# Nanobody variants against the B5 domain of a phenylalanine–tRNA ligase

The target is the B5 domain of the phenylalanine–tRNA ligase beta subunit from *Rhodopirellula baltica*.

Target sequence: PARETVLLRPKRVAALLGLEIETAELDKILRSLGCEVSAFADGLQCVPPSWRHDLTREVDLIEEVARIHGYDQIPE

Starting nanobody, numbered sequentially rather than by an antibody scheme: QLQLVESGGGLVQAGGSMRLSCAASRNDGILGMGWHRQAPGKQRELVAKILSRLPIYADSVKGRFTISRDNTKNTVYLQMNSLKVEDTAVYYCAAFEDETDEWYWGQGTQVTVSS

The predicted pose of the binder on its target:
Amino acid sequence: PARETVLLRPKRVAALLGLEIETAELDKILRSLGCEVSAFADGLQCVPPSWRHDLTREVDLIEEVARIHGYDQIPE
Amino acid sequence: QLQLVESGGGLVQAGGSMRLSCAASRNDGILGMGWHRQAPGKQRELVAKILSRLPIYADSVKGRFTISRDNTKNTVYLQMNSLKVEDTAVYYCAAFEDETDEWYWGQGTQVTVSS
């Protein structure tokens, strides 16, 4: 059975979080979560790991991006 | 369209506490909510936001303010403790609408912290 893919759009990340994060950084963060990541259209196509039942929507991935990016980037 | 109604503002002495609330006119399609503020002569700045479960705070308010969102996702609260005169500002509720990819703003509520 195929696992669901989730599209992560850097423009949507910027709109929701209010800060721009490079696509390369988004790619790194998603892979650090165990996601399979590929380029697609205007963003990244992400397959979350099977044990992350909480990562089903783009906003879920954006929240994880904020969690990881914010912890590493306290001063901006 | 989407309407945001803030309440709870007013006058408070330094060191005091105040709780702001904001209700959205709709339950569905709101991905995140938060608070911004604008003091006289300054740019509007983020105070706090929350998407699903992770709160994000400006450095200036960490440890003093707590954002929360109820289970229905249509109301957001800001508990402000240990208030300082520099917290004086108009506080705007904000909500992110999924359908439009945009943050929408309330009319604002004045918070004045006096010595």
């Amino acid at each position: 059975p195929a696992r669901e893919t989730v599209l992560l759009r850097p423009k949507r990340v910027a709109a929701l979080l209010g800060l721009e994060i490079e696509t390369a950084e988004l790619d790194k963060i998603l892979r650090s979560l165990g996601c399979e990541v590929s380029a697609f259209a205007d963003g990244l196509q992400c397959v979350p790991p099977s044990w992350r039942h909480d990562l089903t929507r783009e906003v879920d991935l954006i929240e994880e991006v904020a969690r990881i990016h914010g912890y590493d980037q306290i001063p901006e | 369209q989407l309407q945001l109604v803030e309440s709870g503002g007013g006058l408070v002495q330094a060191g005091g506490s105040m709780r702001l609330s904001c209700a959205a006119s709709r339950n569905d399609g709101i991905l995140g909510m938060g608070w911004h503020r604008q003091a006289p002569g300054k740019q509007r700045e983020l105070v706090a936001k929350i998407l699903s479960r992770l709160p994000i705070y400006a450095d200036s308010v960490k440890g003093r303010f707590t954002i929360s969102r109820d289970n229905t996702k249509n109301t957001v609260y800001l508990q402000m403790n240990s208030l300082k005169v520099e917290d004086t500002a108009v506080y705007y509720c904000a909500a992110f609408e999924d359908e439009t990819d945009e943050w929408y703003w309330g009319q604002g509520t004045q918070v004045t912290v006096s010595s």

All structures and binding outcomes here are computed predictions, not measurements.

## 1. Leu51Arg

Leu51Arg, in the binder's CDR2, ranks far lower than the starting design. The leucine lies against target Leu16, Val59 and Glu63, whereas the arginine variant cannot be placed reliably on the target. A long, charged side chain probably fits poorly in this largely hydrophobic spot.

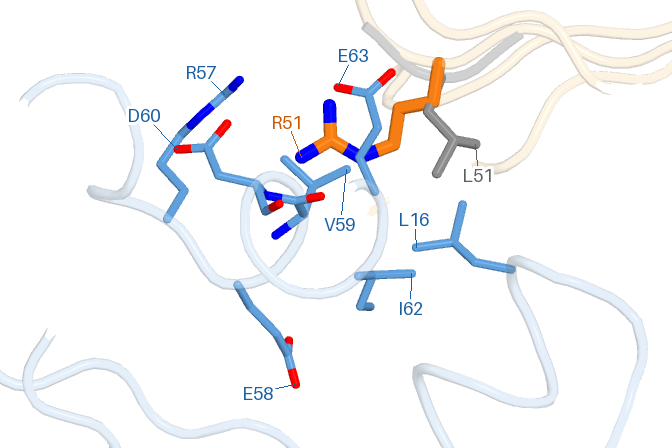
Leu51Arg laid onto the earlier pose near target Leu16, Val59 and Glu63, with the old side chain gray, the new one orange and target residues blue. Each close-up shows one of several predicted models, with close polar atoms joined by dashes; the text follows the consensus of the predictions, so the two can differ.

## 2. Leu54Lys

Leu54Lys ranks about level with the starting design, which remains the running best. This CDR2 leucine rests on target Glu63, Ala66 and Arg67. Lysine gives up the packing against Ala66 and Arg67 and approaches the positive charges of target Arg52 and Arg67, but forms a salt bridge with target Glu64. The gains and losses may cancel.

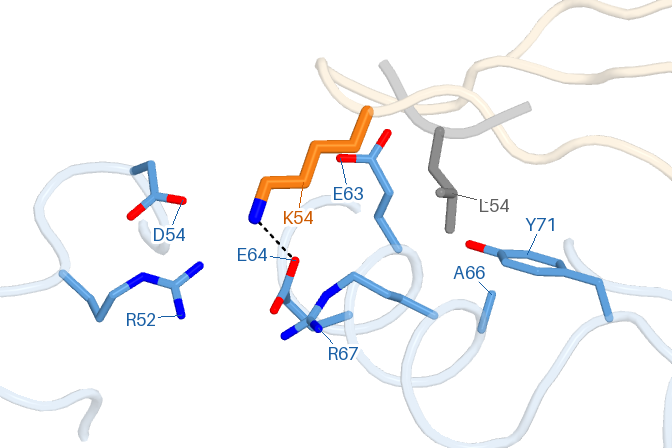
Leu54Lys beside target Arg52, Glu63, Glu64, Ala66 and Arg67.

## 3. Leu51Val + Asp98Glu

The predicted effect of Leu51Val + Asp98Glu is positive, and both edits enter the running best. Valine keeps target Leu16 and exchanges Val59 and Glu63 for Leu17, a good chemical match for a compact hydrophobic side chain. In CDR3, Glu98 retains the salt bridge to target Arg12 and adds a backbone hydrogen bond to it. This variant alone cannot assign the gain to either edit.

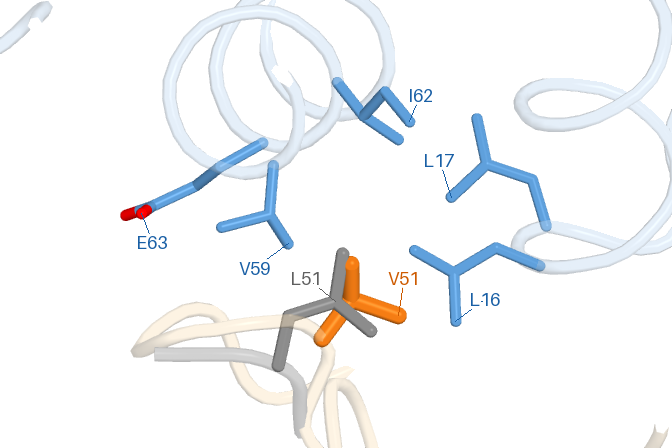
Leu51Val among target Leu16, Leu17, Val59 and Glu63.

## 4. Ile56Tyr + Phe96Gln

Ile56Tyr + Phe96Gln ranks far worse than the running best. Beforehand, Ile56 in CDR2 contacts target Tyr71, and Phe96 in CDR3 covers target Ala15 and Leu16; afterward, no dependable binding arrangement emerges. Added bulk at 56, a polar amide on the hydrophobic patch at 96, or both could be responsible.

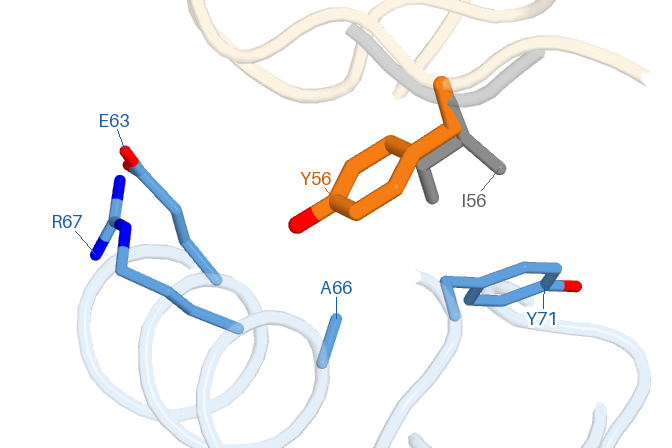
Ile56Tyr laid onto the earlier pose near target Ala66, Arg67 and Tyr71.

## 5. Leu31Ile + Trp103Met

With Leu31Ile + Trp103Met, the nanobody is expected to be a much weaker binder. In the running best, CDR1 Leu31 touches target Arg12, Leu16 and Val59, while CDR3 Trp103 lies on target Leu16 and hydrogen-bonds to the Ala15 backbone. The variant has no well-defined placement. Methionine lacks the indole NH needed for that bond, although the altered branching at 31 may also matter.

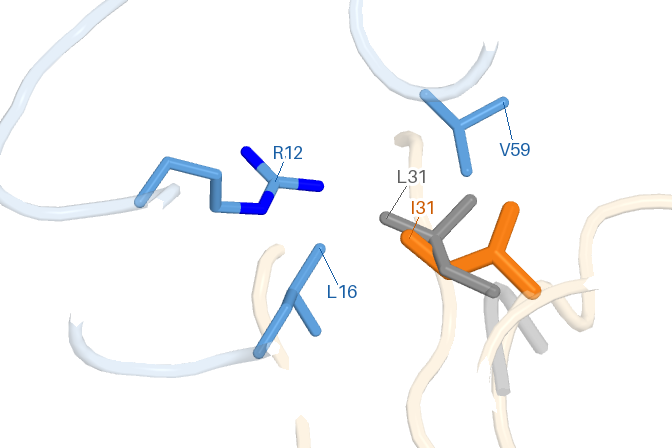
Leu31Ile with target Arg12, Leu16 and Val59.

## 6. Val51Phe

Val51Phe ranks lower than the running best. Phenylalanine keeps the contacts with target Leu16 and Leu17 and adds packing and a backbone hydrogen bond to Glu63. However, binder Lys49 loses its hydrogen bonds to target Tyr71 and the Leu17 backbone, and binder Leu31 leaves Leu16. The larger ring appears to gain contacts at its neighbors' expense.

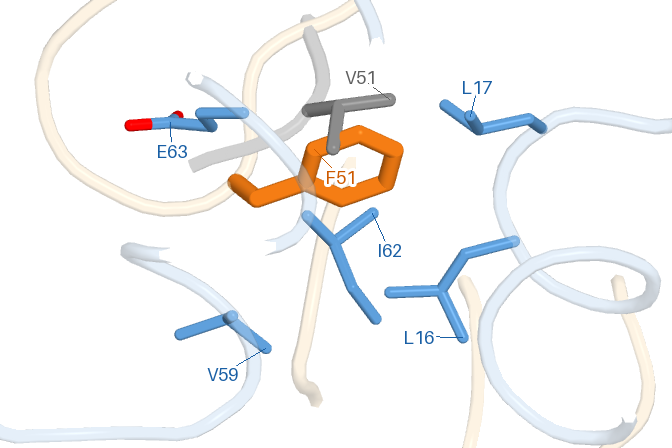
Val51Phe near target Leu16, Leu17 and Glu63.

## 7. Lys49Trp

Lys49Trp has a negative predicted effect. This CDR2 lysine hydrogen-bonds to target Tyr71 and to the backbone of Leu16 and Leu17. Tryptophan instead bonds to the target's Ala15 backbone and leans on Leu17 and Gly18, with the nanobody docked differently. Lysine's amino group probably suits the exposed carbonyls at this helix end better than a rigid indole does.

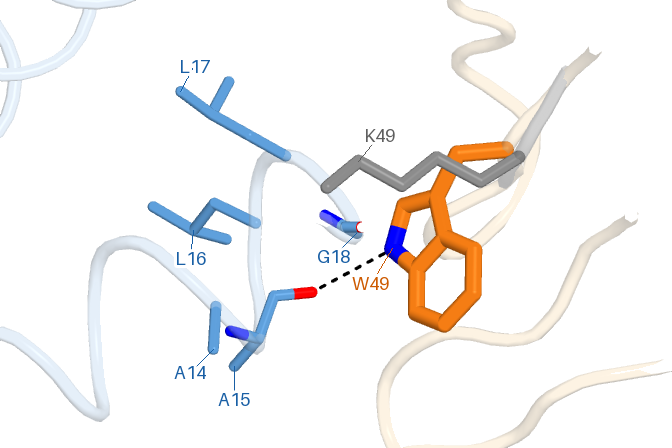
Lys49Trp near target Ala15, Leu16, Leu17 and Gly18, with the old binder laid onto the new pose.

## 8. Arg53Asn

Arg53Asn leaves the ranking essentially unchanged and is not kept. Arg53, in CDR2, forms a salt bridge with target Glu63 but also sits near the positive target Arg57. Asparagine only grazes Glu63. Removing an attraction and a repulsion together may explain the neutral result.

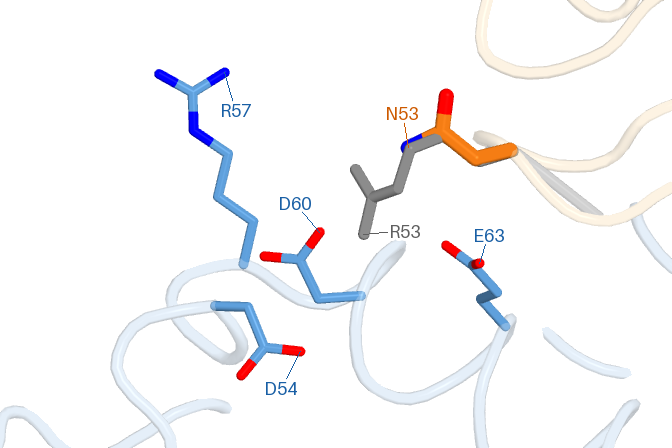
Arg53Asn beside target Arg57, Asp60 and Glu63.

## 9. Ser52Asn

Ser52Asn ranks higher and becomes the running best. Serine at this CDR2 position contacts target Val59 and Glu63 and hydrogen-bonds to the latter. Asparagine preserves these interactions and adds hydrogen bonds to target Arg57 and Asp60. Its longer side chain carries both a donor and an acceptor, which likely suits this patch of mixed charge.

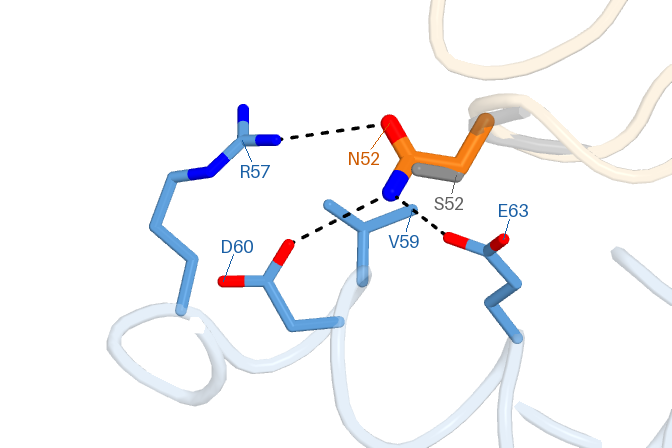
Ser52Asn with target Arg57, Val59, Asp60 and Glu63.

## 10. Asn52Ile

Asn52Ile is expected to give a weaker binder than the new running best. Isoleucine still meets target Val59 and Glu63, but its side chain cannot hydrogen-bond to Arg57, Asp60 or Glu63. Binder Lys49 also loses its bond to the target's Leu16 backbone. The result suggests that position 52 needs polar groups as well as volume.

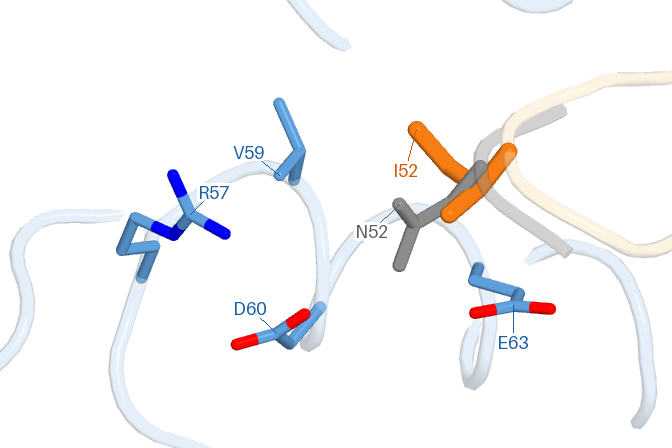
Asn52Ile facing target Arg57, Val59, Asp60 and Glu63.

## 11. Val51Ala + Ala58Val

The predicted effect of Val51Ala + Ala58Val is strongly negative. Ala51 no longer reaches target Leu16 and Leu17 and only brushes Val59 and Glu63, while binder Asn52 loses its Val59 contact and its side-chain bond to Glu63. Position 58, also in CDR2, has no persistent target contact before or after. Underfilling at 51 is the likelier cause, but the edits are not separated.

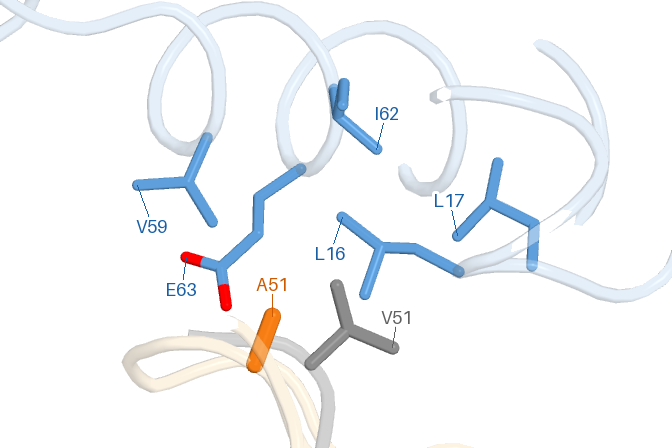
Val51Ala among target Leu16, Leu17, Val59 and Glu63.

## 12. Leu54Ile

Leu54Ile ranks far lower than the running best. Leucine spans target Glu63, Ala66 and Arg67, whereas isoleucine reaches only Glu63, and binder Lys49 comes away from target Tyr71. Lysine at 54 sheds the same Ala66 and Arg67 packing without penalty, so the contacts do not fully explain this drop. Branching next to the backbone may be poorly tolerated here.

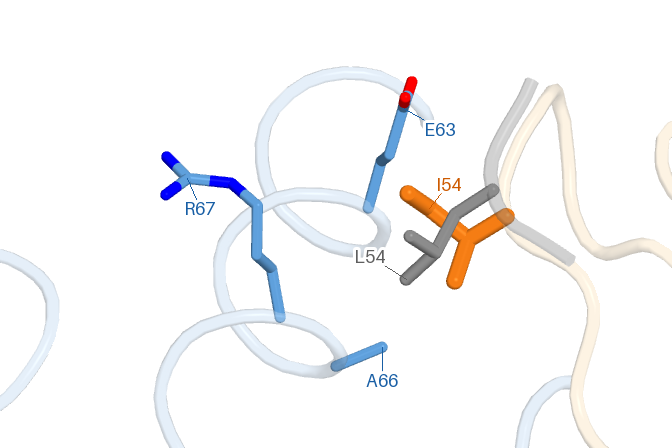
Leu54Ile against target Glu63, Ala66 and Arg67.

## 13. Leu54Glu + Ala58Lys

Leu54Glu + Ala58Lys ranks worse than the running best. Glu54 stays against target Glu63 and Arg67 but loses Ala66 and brings a negative charge close to Glu63. Lys58, like alanine, finds no lasting partner. Repulsion at 54 is plausible, though a contribution from 58 cannot be excluded.

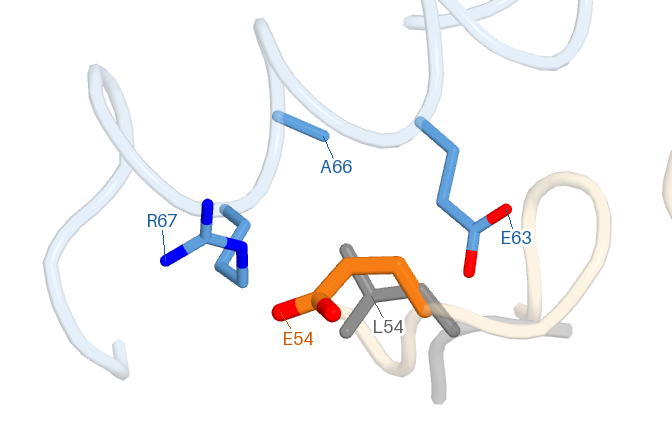
Leu54Glu beside target Glu63, Ala66 and Arg67.

## 14. Val51Trp + Trp103Val

Val51Trp + Trp103Val is expected to be a far weaker binder. Both original residues lie against target Leu16, and the variant yields no reliable complex. Tryptophan may overfill the space at 51, while valine at 103 offers neither a broad ring nor a side-chain donor for the target's Ala15 backbone. Either edit could account for the loss.

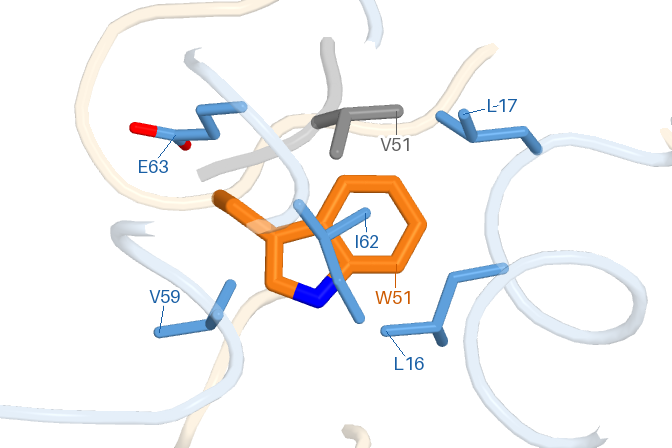
Val51Trp near target Leu16, Leu17, Val59 and Ile62.

## 15. Ala58Asn

The predicted effect of Ala58Asn is neutral, so the running best keeps alanine. Asparagine reaches target Ile74, where alanine has no regular contact. Binder Arg53 meanwhile gains a salt bridge to target Asp60 but nears Arg57. These changes seem to bring little net benefit.

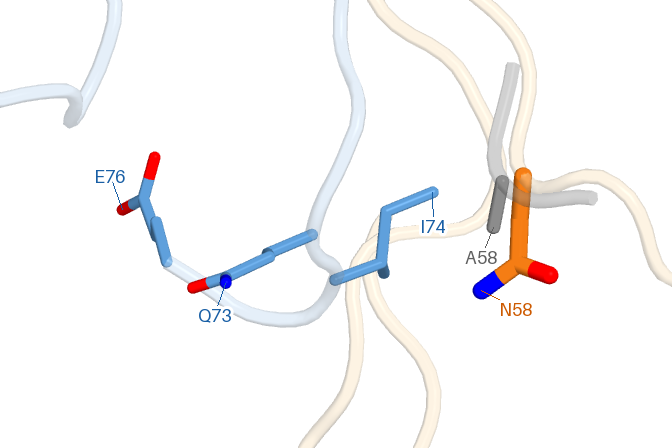
Ala58Asn with target Gln73, Ile74 and Glu76.

## 16. Asp101Trp

Asp101Trp, in CDR3, ranks better and is carried forward. Aspartate forms a salt bridge with target Arg12; tryptophan instead lies against Arg12, hydrogen-bonds to its backbone and reaches target Ile62. Binder Glu98 loses its salt bridge and backbone bond to Arg12, and binder Leu31 leaves target Leu16. Burying surface under the indole apparently outweighs these losses, perhaps because water weakens exposed ion pairs.

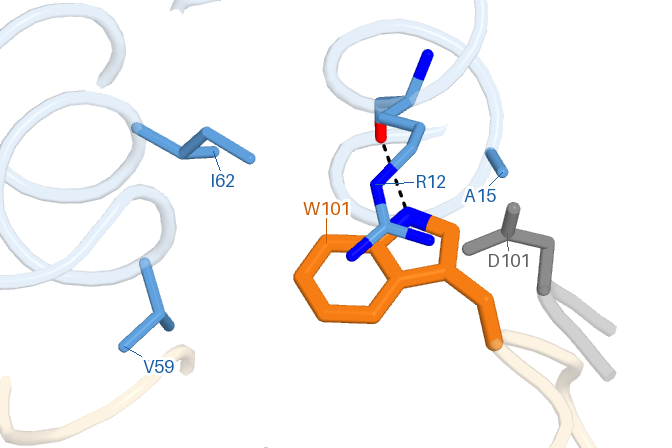
Asp101Trp among target Arg12, Ala15, Val59 and Ile62.

## 17. Lys49His + Trp103Met

Lys49His + Trp103Met ranks far worse than the updated running best. Lys49 bonds to the target backbone at Leu16 and Leu17 and touches Tyr71, but histidine holds no stable contact. Trp103 bonds to the target backbone at Ala15 and Leu16, residues that methionine merely skims. Both edits remove hydrogen bonds to the same helix end, and their individual costs are unresolved.

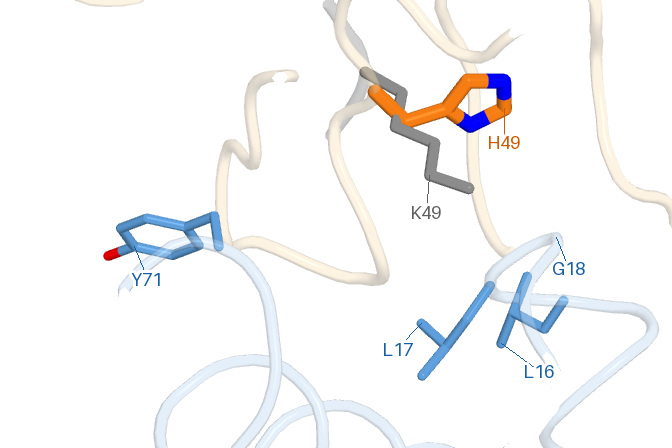
Lys49His near target Leu16, Leu17, Gly18 and Tyr71.

## 18. Val51Leu

Val51Leu, which restores the starting residue, ranks lower than the running best. Leucine keeps target Leu16 but trades Leu17 for Glu63. Next door, binder Asn52 gains a backbone bond to target Glu63 but loses its Val59 contact and its side-chain bonds to Asp60 and Glu63. This single edit shows a preference for valine in this background, possibly because it leaves Asn52 room to settle.

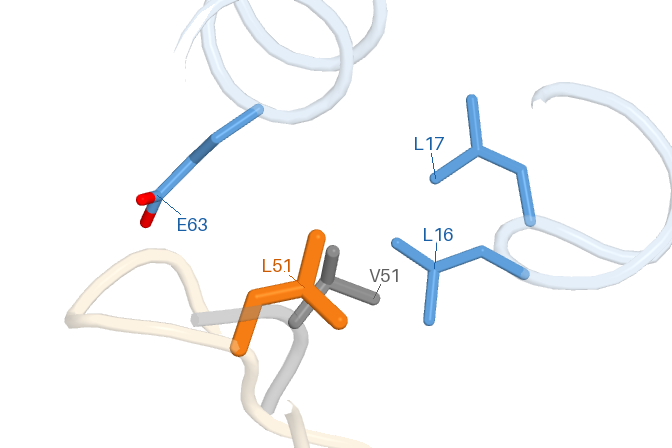
Val51Leu with target Leu16, Leu17 and Glu63.

## 19. Phe96Ile

For Phe96Ile, the predicted effect is negative. Both side chains contact target Ala15 and Leu16, so the differences lie elsewhere in CDR3. Trp101 gains contact with target Leu16 but loses its bond to the Arg12 backbone, and Trp103 loses its bond to the Leu16 backbone. The phenyl ring may help position these tryptophans.

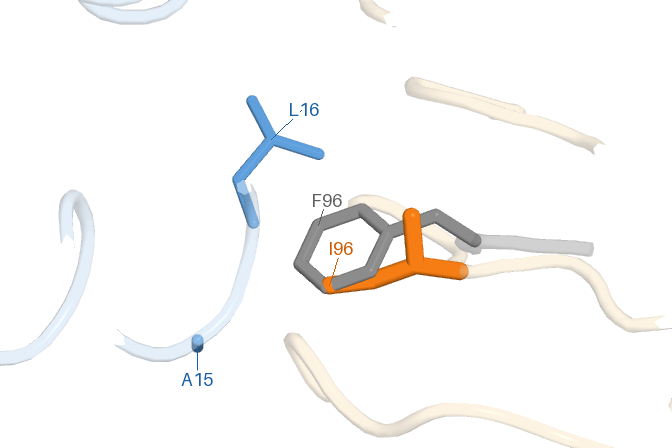
Phe96Ile against target Ala15 and Leu16.

## The final design and what the target favors

The overall best is variant 16, which carries Leu51Val + Ser52Asn + Asp98Glu + Asp101Trp. It ranks far higher than the starting design, and its interface is predicted with confidence.

Final sequence: QLQLVESGGGLVQAGGSMRLSCAASRNDGILGMGWHRQAPGKQRELVAKIVNRLPIYADSVKGRFTISRDNTKNTVYLQMNSLKVEDTAVYYCAAFEEETWEWYWGQGTQVTVSS

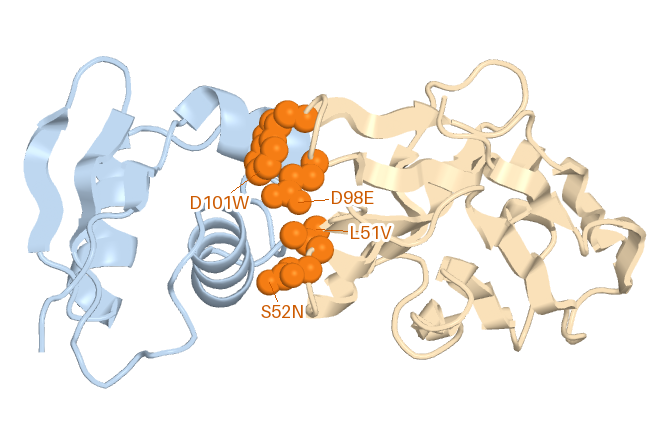
The final complex, with the target pale blue, the binder pale orange and side chains that differ from the start as orange spheres.

The predictions favor a binder that covers target Ala15, Leu16 and Leu17 with hydrophobic side chains while donating hydrogen bonds to their backbone. Binder Val51, Phe96 and Trp103 supply the cover, and Lys49 and Trp103 the donors. Position 51 is best compact and nonpolar, with valine ahead of leucine and phenylalanine, and arginine strongly disfavored. Lysine is preferred to tryptophan at 49, and an aromatic ring to isoleucine at 96. Every variant lacking Trp103 ranks far lower, although each carries a second edit.

Along the target helix from Val59 to Arg67, the predictions favor an amide at binder position 52 to bond with Asp60 and Glu63, and leucine at 54, where lysine is also tolerated. At binder position 101, a large aromatic side chain against target Arg12 and Ile62 outranks an acidic one. Binder Leu31 and Ile56 add hydrophobic contacts with target Val59 and Tyr71, respectively, but neither is tested alone, and Glu98 has no demonstrated benefit of its own. Binder positions 53 and 58 accept asparagine with little change.

The predictions argue against excess bulk or charge at binder position 51, a purely hydrophobic side chain at 52, and isoleucine at 54. Paired edits also cast doubt on shrinking 51 to alanine, placing an acid at 54 beside target Glu63, and giving up the hydrogen bonds to the target backbone around Leu16.